The target is a cytochrome c domain-containing protein from Pseudomonadota.

Target sequence: MKTHPWLTPLVFCCALPVQADGLSATRQQELTRFVRQECGFCHGLKLTGGLGSSLSAEAMKDKPAETLTAAILHGIPGTAMPGWAPHLNEADVAWIVQQLQKGFPE

Starting binder sequence: MEVIIGPFRLDLERDGSTRTVRVRRISDDAVVLEVERDPDSQGHRIDPDLSPADRAAAIKAAREGRHIANQ

Predicted structure:
């Protein structure tokens, strides 16, 4: 049974972090404010619930990211949760979902 | 200011840094939903006897009216 008992030294080829997803730091700040203002109207200023359910990391972390993305882009029929697609594109919403699942920034 | 959205008449008020959205059902003039936001806090009151459909409609109206007032 062959095993590879030696690992080559880790090649420290970590280039500077580059924003590969196309969201600038400015856009991320805009989306942070947007979520606090718009989602906060129903989900609370701290996103911990209000007229709408909690968006805390604890509440969001075990939900499929694709399900959350669809809910934000298209809304949830029969509920007060609107679709945001005219104002948010798919990249915006993917970023928002990632932040919600990690703990939304202050 | 006052806005009509579907079966609701909304009062959209600003008093200093406080913003209030009040949703009034036109048919009986009852206030069914009120949201008040300050810079550091937000509260709401909603008629607990609304059907799920009426609750959703009132919340949608409040959100839409808020956007009109914030333009």
């Amino acid at each position: 049974m062959k095993t590879h008992p030696w690992l080559t030294p880790l090649v420290f080829c970590c280039a500077l972090p580059v924003q590969a997803d196309g969201l600038s730091a400015t856009r991320q700040q805009e989306l942070t404010r947007f979520v606090r203002q718009e989602c906060g109207f129903c989900h609370g200023l701290k996103l911990t619930g209000g007229l709408g359910s909690s968006l805390s990391a604890e509440a969001m972390k075990d939900k499929p990211a694709e399900t959350l993305t669809a809910a934000i882009l298209h809304g949830i029929p029969g509920t007060a949760m609107p679709g945001w697609a005219p104002h948010l594109n798919e990249a915006d919403v993917a970023w928002i979902v990632q932040q919600l699942q990690k703990g939304f920034p202050e | 200011m006052e806005v009509i959205i579907g079966p609701f008449r909304l009062d959209l008020e600003r008093d200093g840094s406080t913003r209030t959205v009040r949703v009034r059902r036109i048919s009986d003039d009852a206030v069914v939903l009120e949201v008040e936001r300050d810079p550091d806090s937000q509260g709401h009151r909603i008629d607990p006897d609304l059907s799920p459909a009426d609750r959703a409609a009132a919340i949608k109206a409040a959100r839409e009216g808020r956007h009109i007032a914030n333009q």

Every structure and every effect on binding described here comes from computational prediction, and none has been measured.

The first variant changes the binder's Lys60 to arginine. Given Lys60Arg, predicted binding stays about level. The lysine, on the binder's helix, only grazes the target's Ala80, while arginine rests against it and hydrogen-bonds to the backbone of the target's Thr79. The extra bond may do little more than replace bonds to water. The starting design remains the running best.

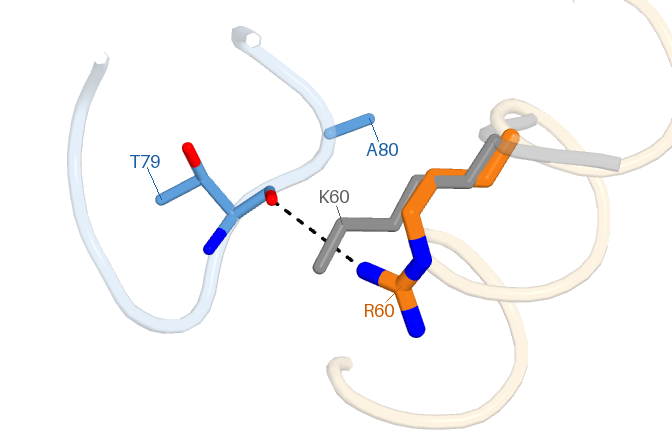
Lys60Arg beside the target's Thr79 and Ala80, with the old side chain in gray, the new one in orange and target residues in blue. In every panel, a dashed line is a polar contact in that particular model; the text follows the consensus of the predictions, so the two can differ.

Bearing Arg63Phe and Arg66Tyr, both on the helix, the binder is predicted to bind more strongly. Arg63 lies against the target's Phe41 and Pro82, whereas phenylalanine meets Glu38, Phe41 and Trp84. Tyr66 keeps the old arginine's contact with the target's Phe41 but gives up a salt bridge to Glu38 and a hydrogen bond to the Gln37 backbone. The target's Phe41 also trades the binder's Val21 for Arg37 as a neighbor.

Aromatic rings probably suit this aromatic patch better than charged side chains do, though this variant cannot divide the credit between the two changes. Both are carried forward.

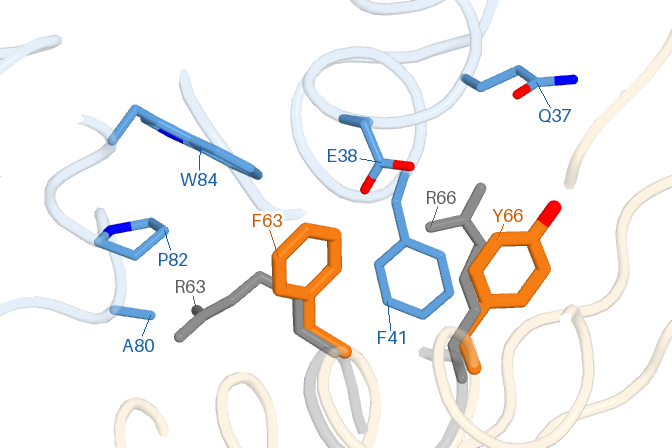
Arg63Phe and Arg66Tyr with the target's Gln37, Glu38, Phe41, Pro82 and Trp84.

Once Leu33Ile is introduced on the binder's fourth strand, the modelled interaction is essentially unaltered. Both isomers sit against the target's Leu51. Nearby, the binder's Val21 regains the target's Phe41 and Val35 reaches Leu51, while the binder's Ala56 loses the target's Ala80. These small shifts may offset each other, and the change is not kept.

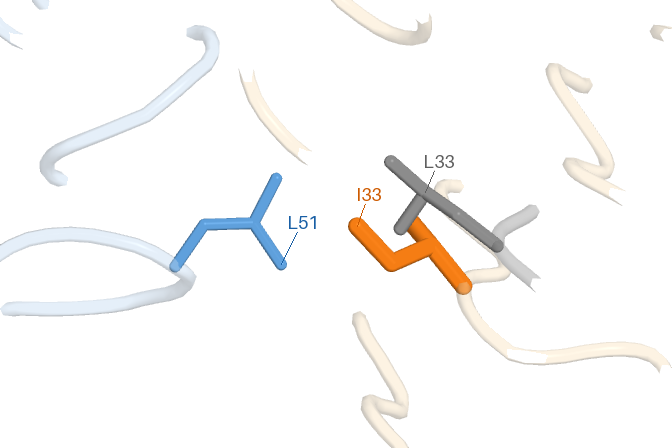
Leu33Ile next to the target's Leu51.

The Ala62Val variant is expected to associate with the target less readily than the running best. Either residue at this helix position touches the target's Phe41, but with valine the binder's Ile46 loses the target's Leu51. My inference is that space here is tight and the branched side chain nudges the surfaces apart. Valine is also less comfortable in a helix. Alanine stays.

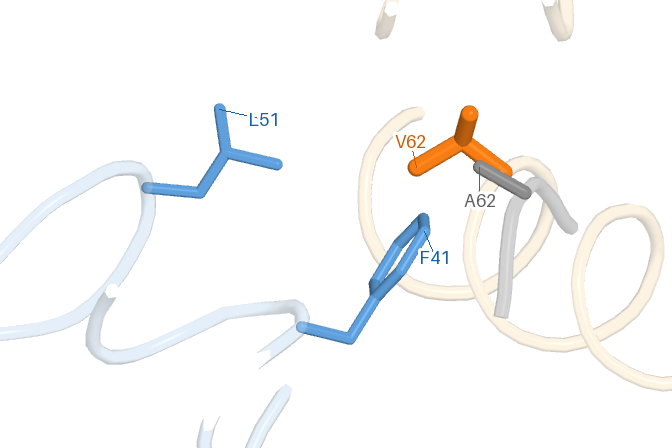
Ala62Val with the target's Phe41 and Leu51.

In the variant combining Lys60Arg and Phe63Leu, computed binding is weaker than in the running best. Arg60 goes beyond the lysine's contact with the target's Ala80, touching Pro82 and hydrogen-bonding to the backbones of Thr79 and Met81. Leu63 keeps the target's Phe41 and Trp84 but exchanges Glu38 for Pro82. Elsewhere, the binder's Val21 and Arg37 gain contacts, and its Ile46 slips off the target's Leu51.

Since Lys60Arg alone made little difference earlier, the lost ring at 63 is the likelier cause, and the added hydrogen bonds do not rescue the variant. Neither change is kept.

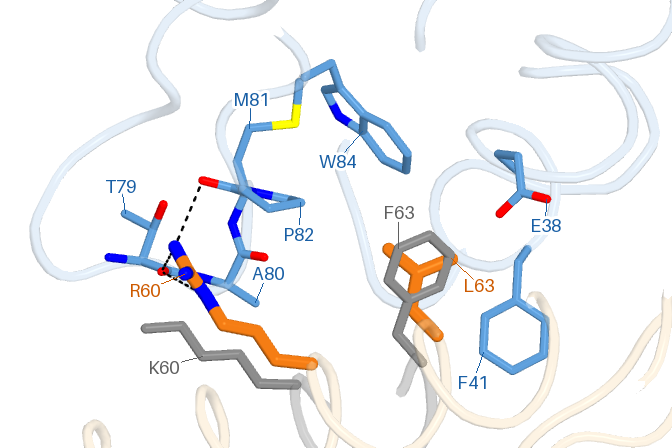
Phe63Leu and Lys60Arg with the target's Glu38, Phe41, Thr79, Met81, Pro82 and Trp84.

Given Glu2Gln, Ser27Ala and Ala69Leu together, predicted binding rises. These lie on the binder's first strand, a loop and the helix, respectively, and none holds a steady contact with the target before or after. The only gain is that the binder's His67 settles against the target's Glu38. An indirect effect on the fold or charge is possible, but the contacts do not really explain the result or single out one change. All three join the running best.

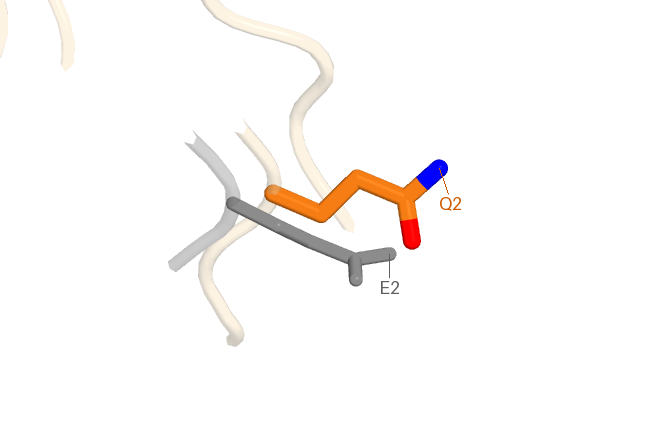
Glu2Gln, with no target residue close enough to be drawn.

Bearing Leu33Ile on this updated background, the binder is modelled as binding more strongly. Isoleucine again takes over leucine's contact with the target's Leu51, and again the binder's Val21 gains the target's Phe41 while Val35 gains Leu51. The binder's His67 loses its new packing against the target's Glu38.

Isoleucine's branching suits a strand and may help seat the neighboring valines. Still, the same change was neutral before, so any benefit seems to depend on context. Ile33 is carried forward.

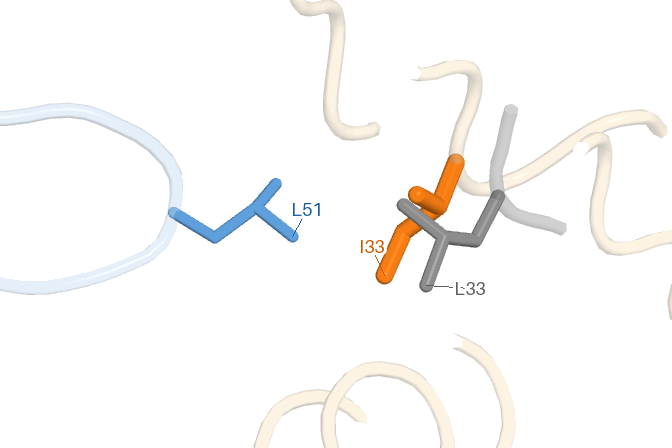
Leu33Ile and the target's Leu51.

Once Ile46Phe and Phe63Leu are introduced, the predicted interaction weakens sharply. On the fifth strand, Phe46 meets the target's Leu51 just as isoleucine does, so its bulk brings no new partner. Leu63 touches the target's Phe41 and Pro82 but lets go of Glu38 and Trp84, and the binder's Arg37 stops leaning on the target's Gln37. Leucine at 63 has now appeared in two weaker variants, though crowding by Phe46 could also contribute. Both changes are dropped.

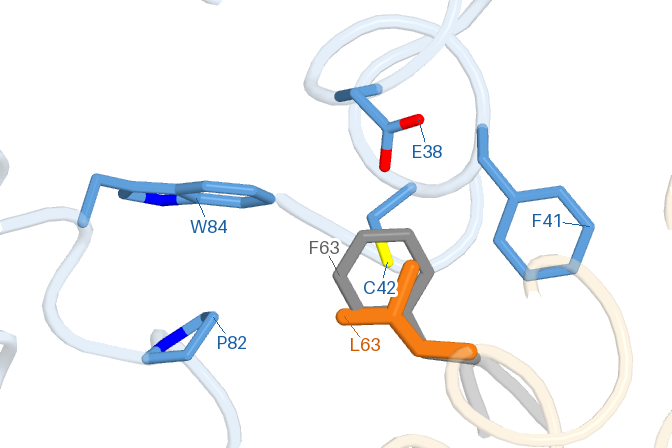
Phe63Leu with the target's Glu38, Phe41, Pro82 and Trp84.

The Phe63Glu variant is expected to associate far less readily than the running best. Glutamate touches the target's Phe41 and Cys42 but loses the ring's contacts with Glu38 and Trp84. It also puts a negative charge on a largely nonpolar patch near the target's acidic Glu38, which probably costs both hydration and repulsion. As a lone change, this shows directly that position 63 matters, and phenylalanine stays.

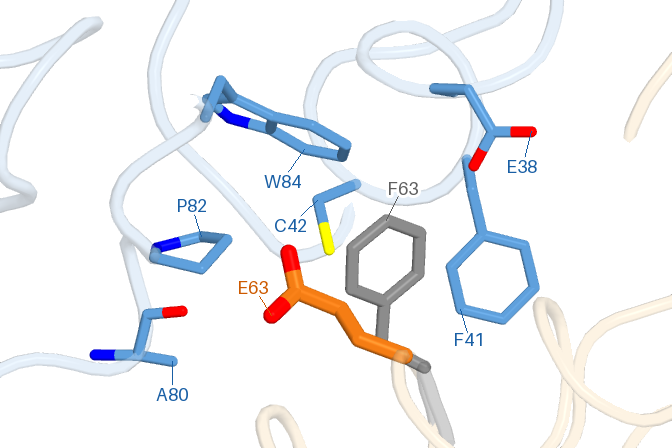
Phe63Glu with the target's Glu38, Phe41, Cys42 and Trp84.

In the variant carrying Arg37Asn, Ala56Leu and Ile59Met, computed binding is much weaker than in the running best. The binder's Arg37, on the fourth strand, lies along the target's Gln37 and hydrogen-bonds to the backbones of Arg36 and Gln37. The shorter asparagine only touches the target's Leu45. On the helix, Leu56 adds the target's Ala80 to the existing Thr79 contact, and Met59 keeps isoleucine's partners, Leu51 and Ala80.

The binder's Gln42 and His67 gain some packing as well. The lost hydrogen bonds are a plausible cause, but crowding at 56 or a more flexible side chain at 59 could matter too. None of the three is kept.

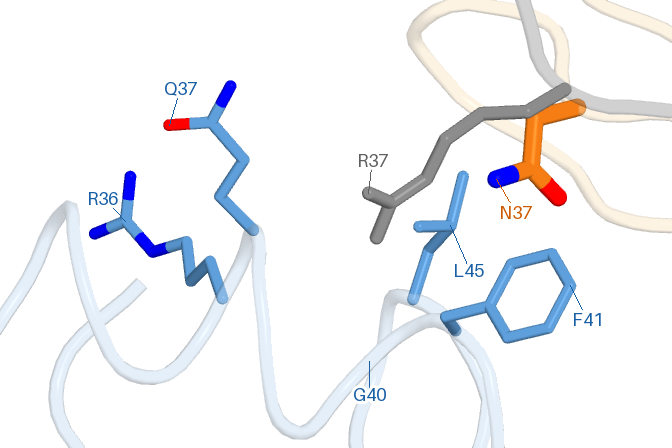
Arg37Asn with the target's Arg36, Gln37 and Leu45.

Given Asp49Asn, predicted binding holds roughly steady. This binder loop position has no lasting contact with the target in either form, so removing its charge presumably changes little that the target can feel. The running best keeps aspartate.

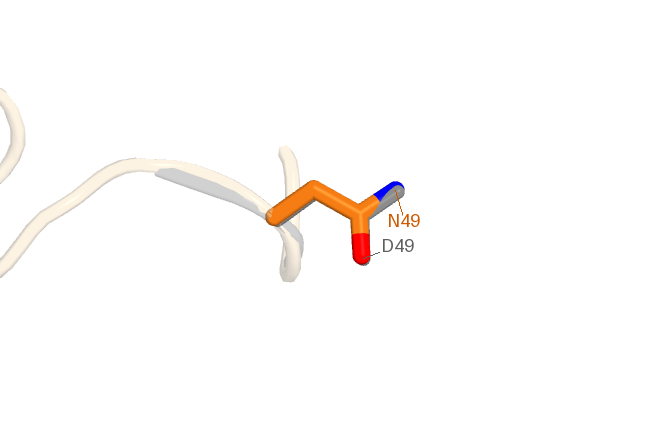
Asp49Asn, with no target residue near enough to show.

Bearing Arg45Ala, Asp54Glu and Lys60Arg, the binder is modelled as binding with much the same strength. Position 45, on the fifth strand, only brushes the target's Leu51 with either side chain. Position 54, on the helix, makes no steady contact, and Arg60 simply inherits the lysine's contact with the target's Ala80. These look like tolerant, peripheral positions, and the changes are set aside.

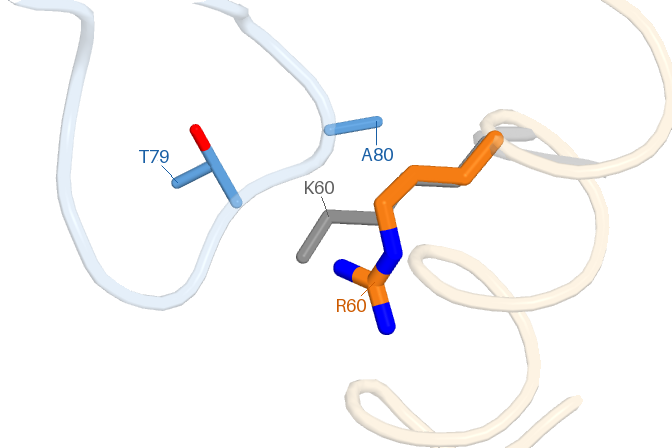
Lys60Arg with the target's Thr79 and Ala80.

Once Lys60Arg is introduced alone into the running best, the predicted interaction persists about as before. Arginine keeps the contact with the target's Ala80 and again hydrogen-bonds to the Thr79 backbone. On two backgrounds, then, that bond brings no clear benefit, so Lys60 remains.

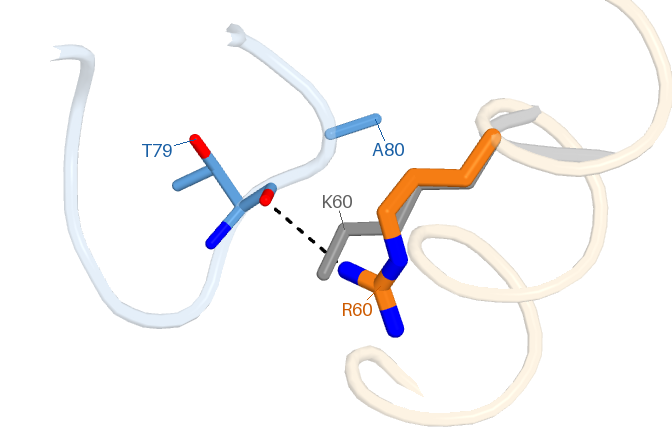
Lys60Arg alongside the target's Thr79 and Ala80.

The Gly43Pro variant is expected to associate more readily than the running best. Neither residue at this binder loop position steadily touches the target. In fact, the binder's Arg37 loses its packing and hydrogen bond with the target's Gln37, and the binder's His44 loses the target's Leu51, so the contacts do not explain the gain. Proline restricts the backbone and may steady the loop beside the binder's Gln42, which hydrogen-bonds to the target's backbone at Gly40 and Phe41. Pro43 is carried forward.

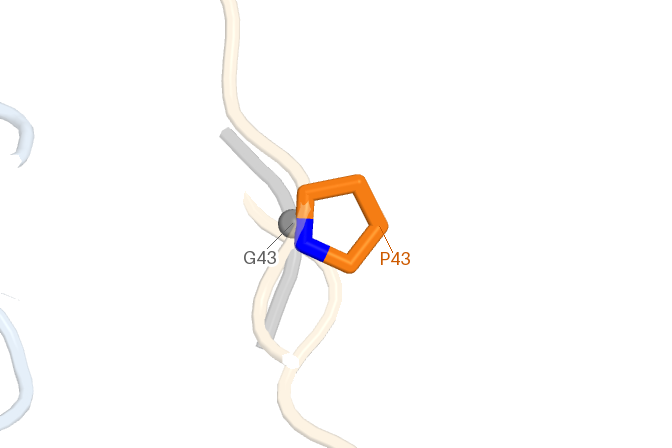
Gly43Pro, with no target residue within drawing distance.

In the Tyr66Arg variant, computed binding is far weaker than in the running best. By this stage Tyr66 both rests on the target's Phe41 and hydrogen-bonds to the Gln37 backbone. Arginine, the starting residue, keeps the Phe41 contact and restores the salt bridge to Glu38, but lacks that hydrogen bond. The binder's Phe63 also loses the target's Glu38, and its Arg37 loses the bond to the target's Arg36 backbone.

A salt bridge looks attractive, but it seems a poor trade for a rigid ring that may also hold its neighbors in place. Tyrosine stays.

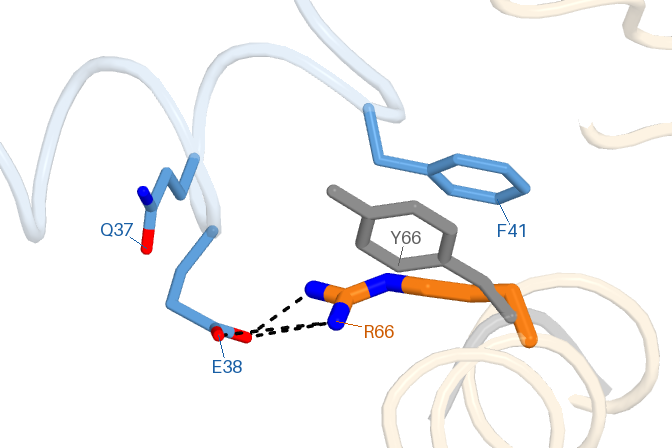
Tyr66Arg with the target's Gln37, Glu38 and Phe41.

Given Arg45Ala, Phe63Met and Tyr66Met, predicted binding drops steeply. No reliable bound arrangement emerges, so the new contacts cannot be described. Arg45 has no steady target contact to lose, while the two rings being replaced account for contacts with the target's Gln37, Glu38, Phe41 and Trp84. Arg45Ala was tolerated in an earlier combination, which points toward the methionines and suggests that flexible nonpolar chains cannot stand in for both rings. The running best is unchanged.

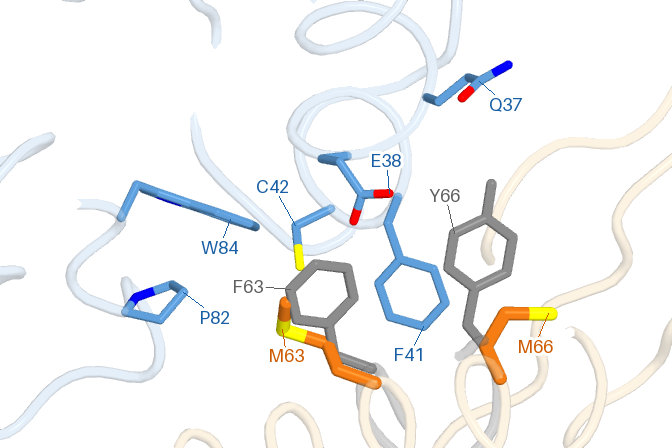
Phe63Met and Tyr66Met with the target's Gln37, Glu38, Phe41 and Trp84.

Bearing Ser41Lys, the binder is predicted to bind about as strongly as the running best. Serine and lysine at this loop position both just skim the target's Leu45, and the binder's His44 regains the target's Leu51. The long charged chain probably stays mostly in solvent, and it is not kept.

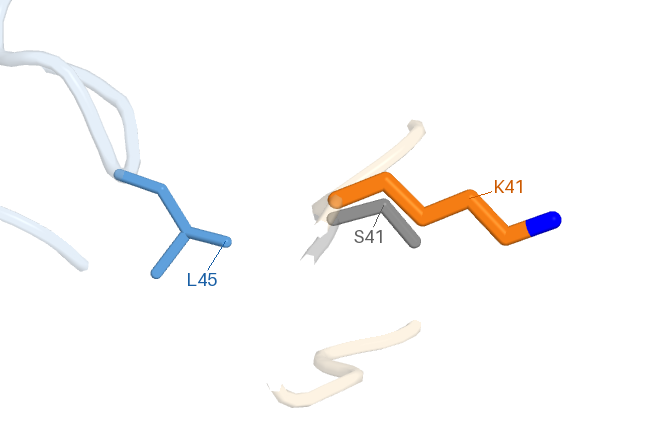
Ser41Lys near the target's Leu45.

The best design overall is therefore the Gly43Pro variant, which also carries Glu2Gln, Ser27Ala, Leu33Ile, Arg63Phe, Arg66Tyr and Ala69Leu. It is predicted to bind far better than the starting design, with a confidently modelled interface.

Final binder sequence: MQVIIGPFRLDLERDGSTRTVRVRRIADDAVVIEVERDPDSQPHRIDPDLSPADRAAAIKAAFEGYHILNQ

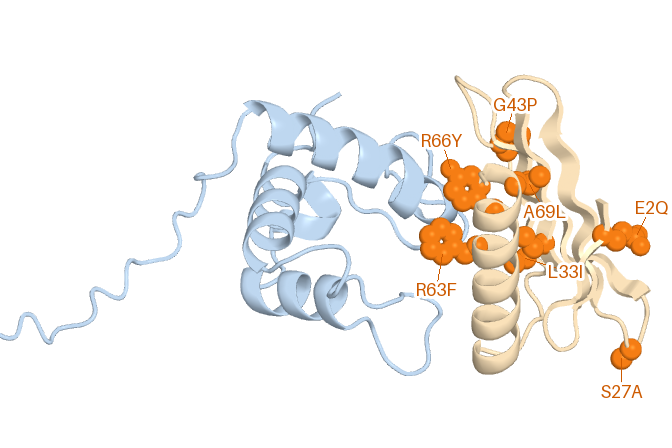
The whole final complex, with the target in pale blue, the binder in pale orange and the side chains that differ from the start as orange spheres.

For this target, the predictions favor a binder that closely covers Phe41 and Leu51. Around the target's Phe41, they favor phenylalanine at binder position 63, reaching to the target's Glu38 and Trp84, and tyrosine at 66, bonding to the target's Gln37 backbone. A small alanine at 62 and valines at 21 and 35 complete that cluster. The target's Leu51 is covered by the binder's branched aliphatic Ile33, Val35, Ile46 and Ile59.

The favored design also has polar anchors: the binder's Arg37, Gln42 and Arg55 bond to the target's backbone, and its His67 bonds to the target's Glu38, though none was tested alone. Away from direct contact, proline at 43 is favored, while binder positions 41, 45, 49, 54 and 60 appear tolerant of the changes tried.

The predictions argue against valine at 62, glutamate at 63 and arginine at 66. Less directly, they argue against leucine at 63, methionines in place of both rings, and changing 37, 56 and 59 together as was done here. Above all, they favor keeping the aromatic packing over trading it for an extra hydrogen bond or salt bridge.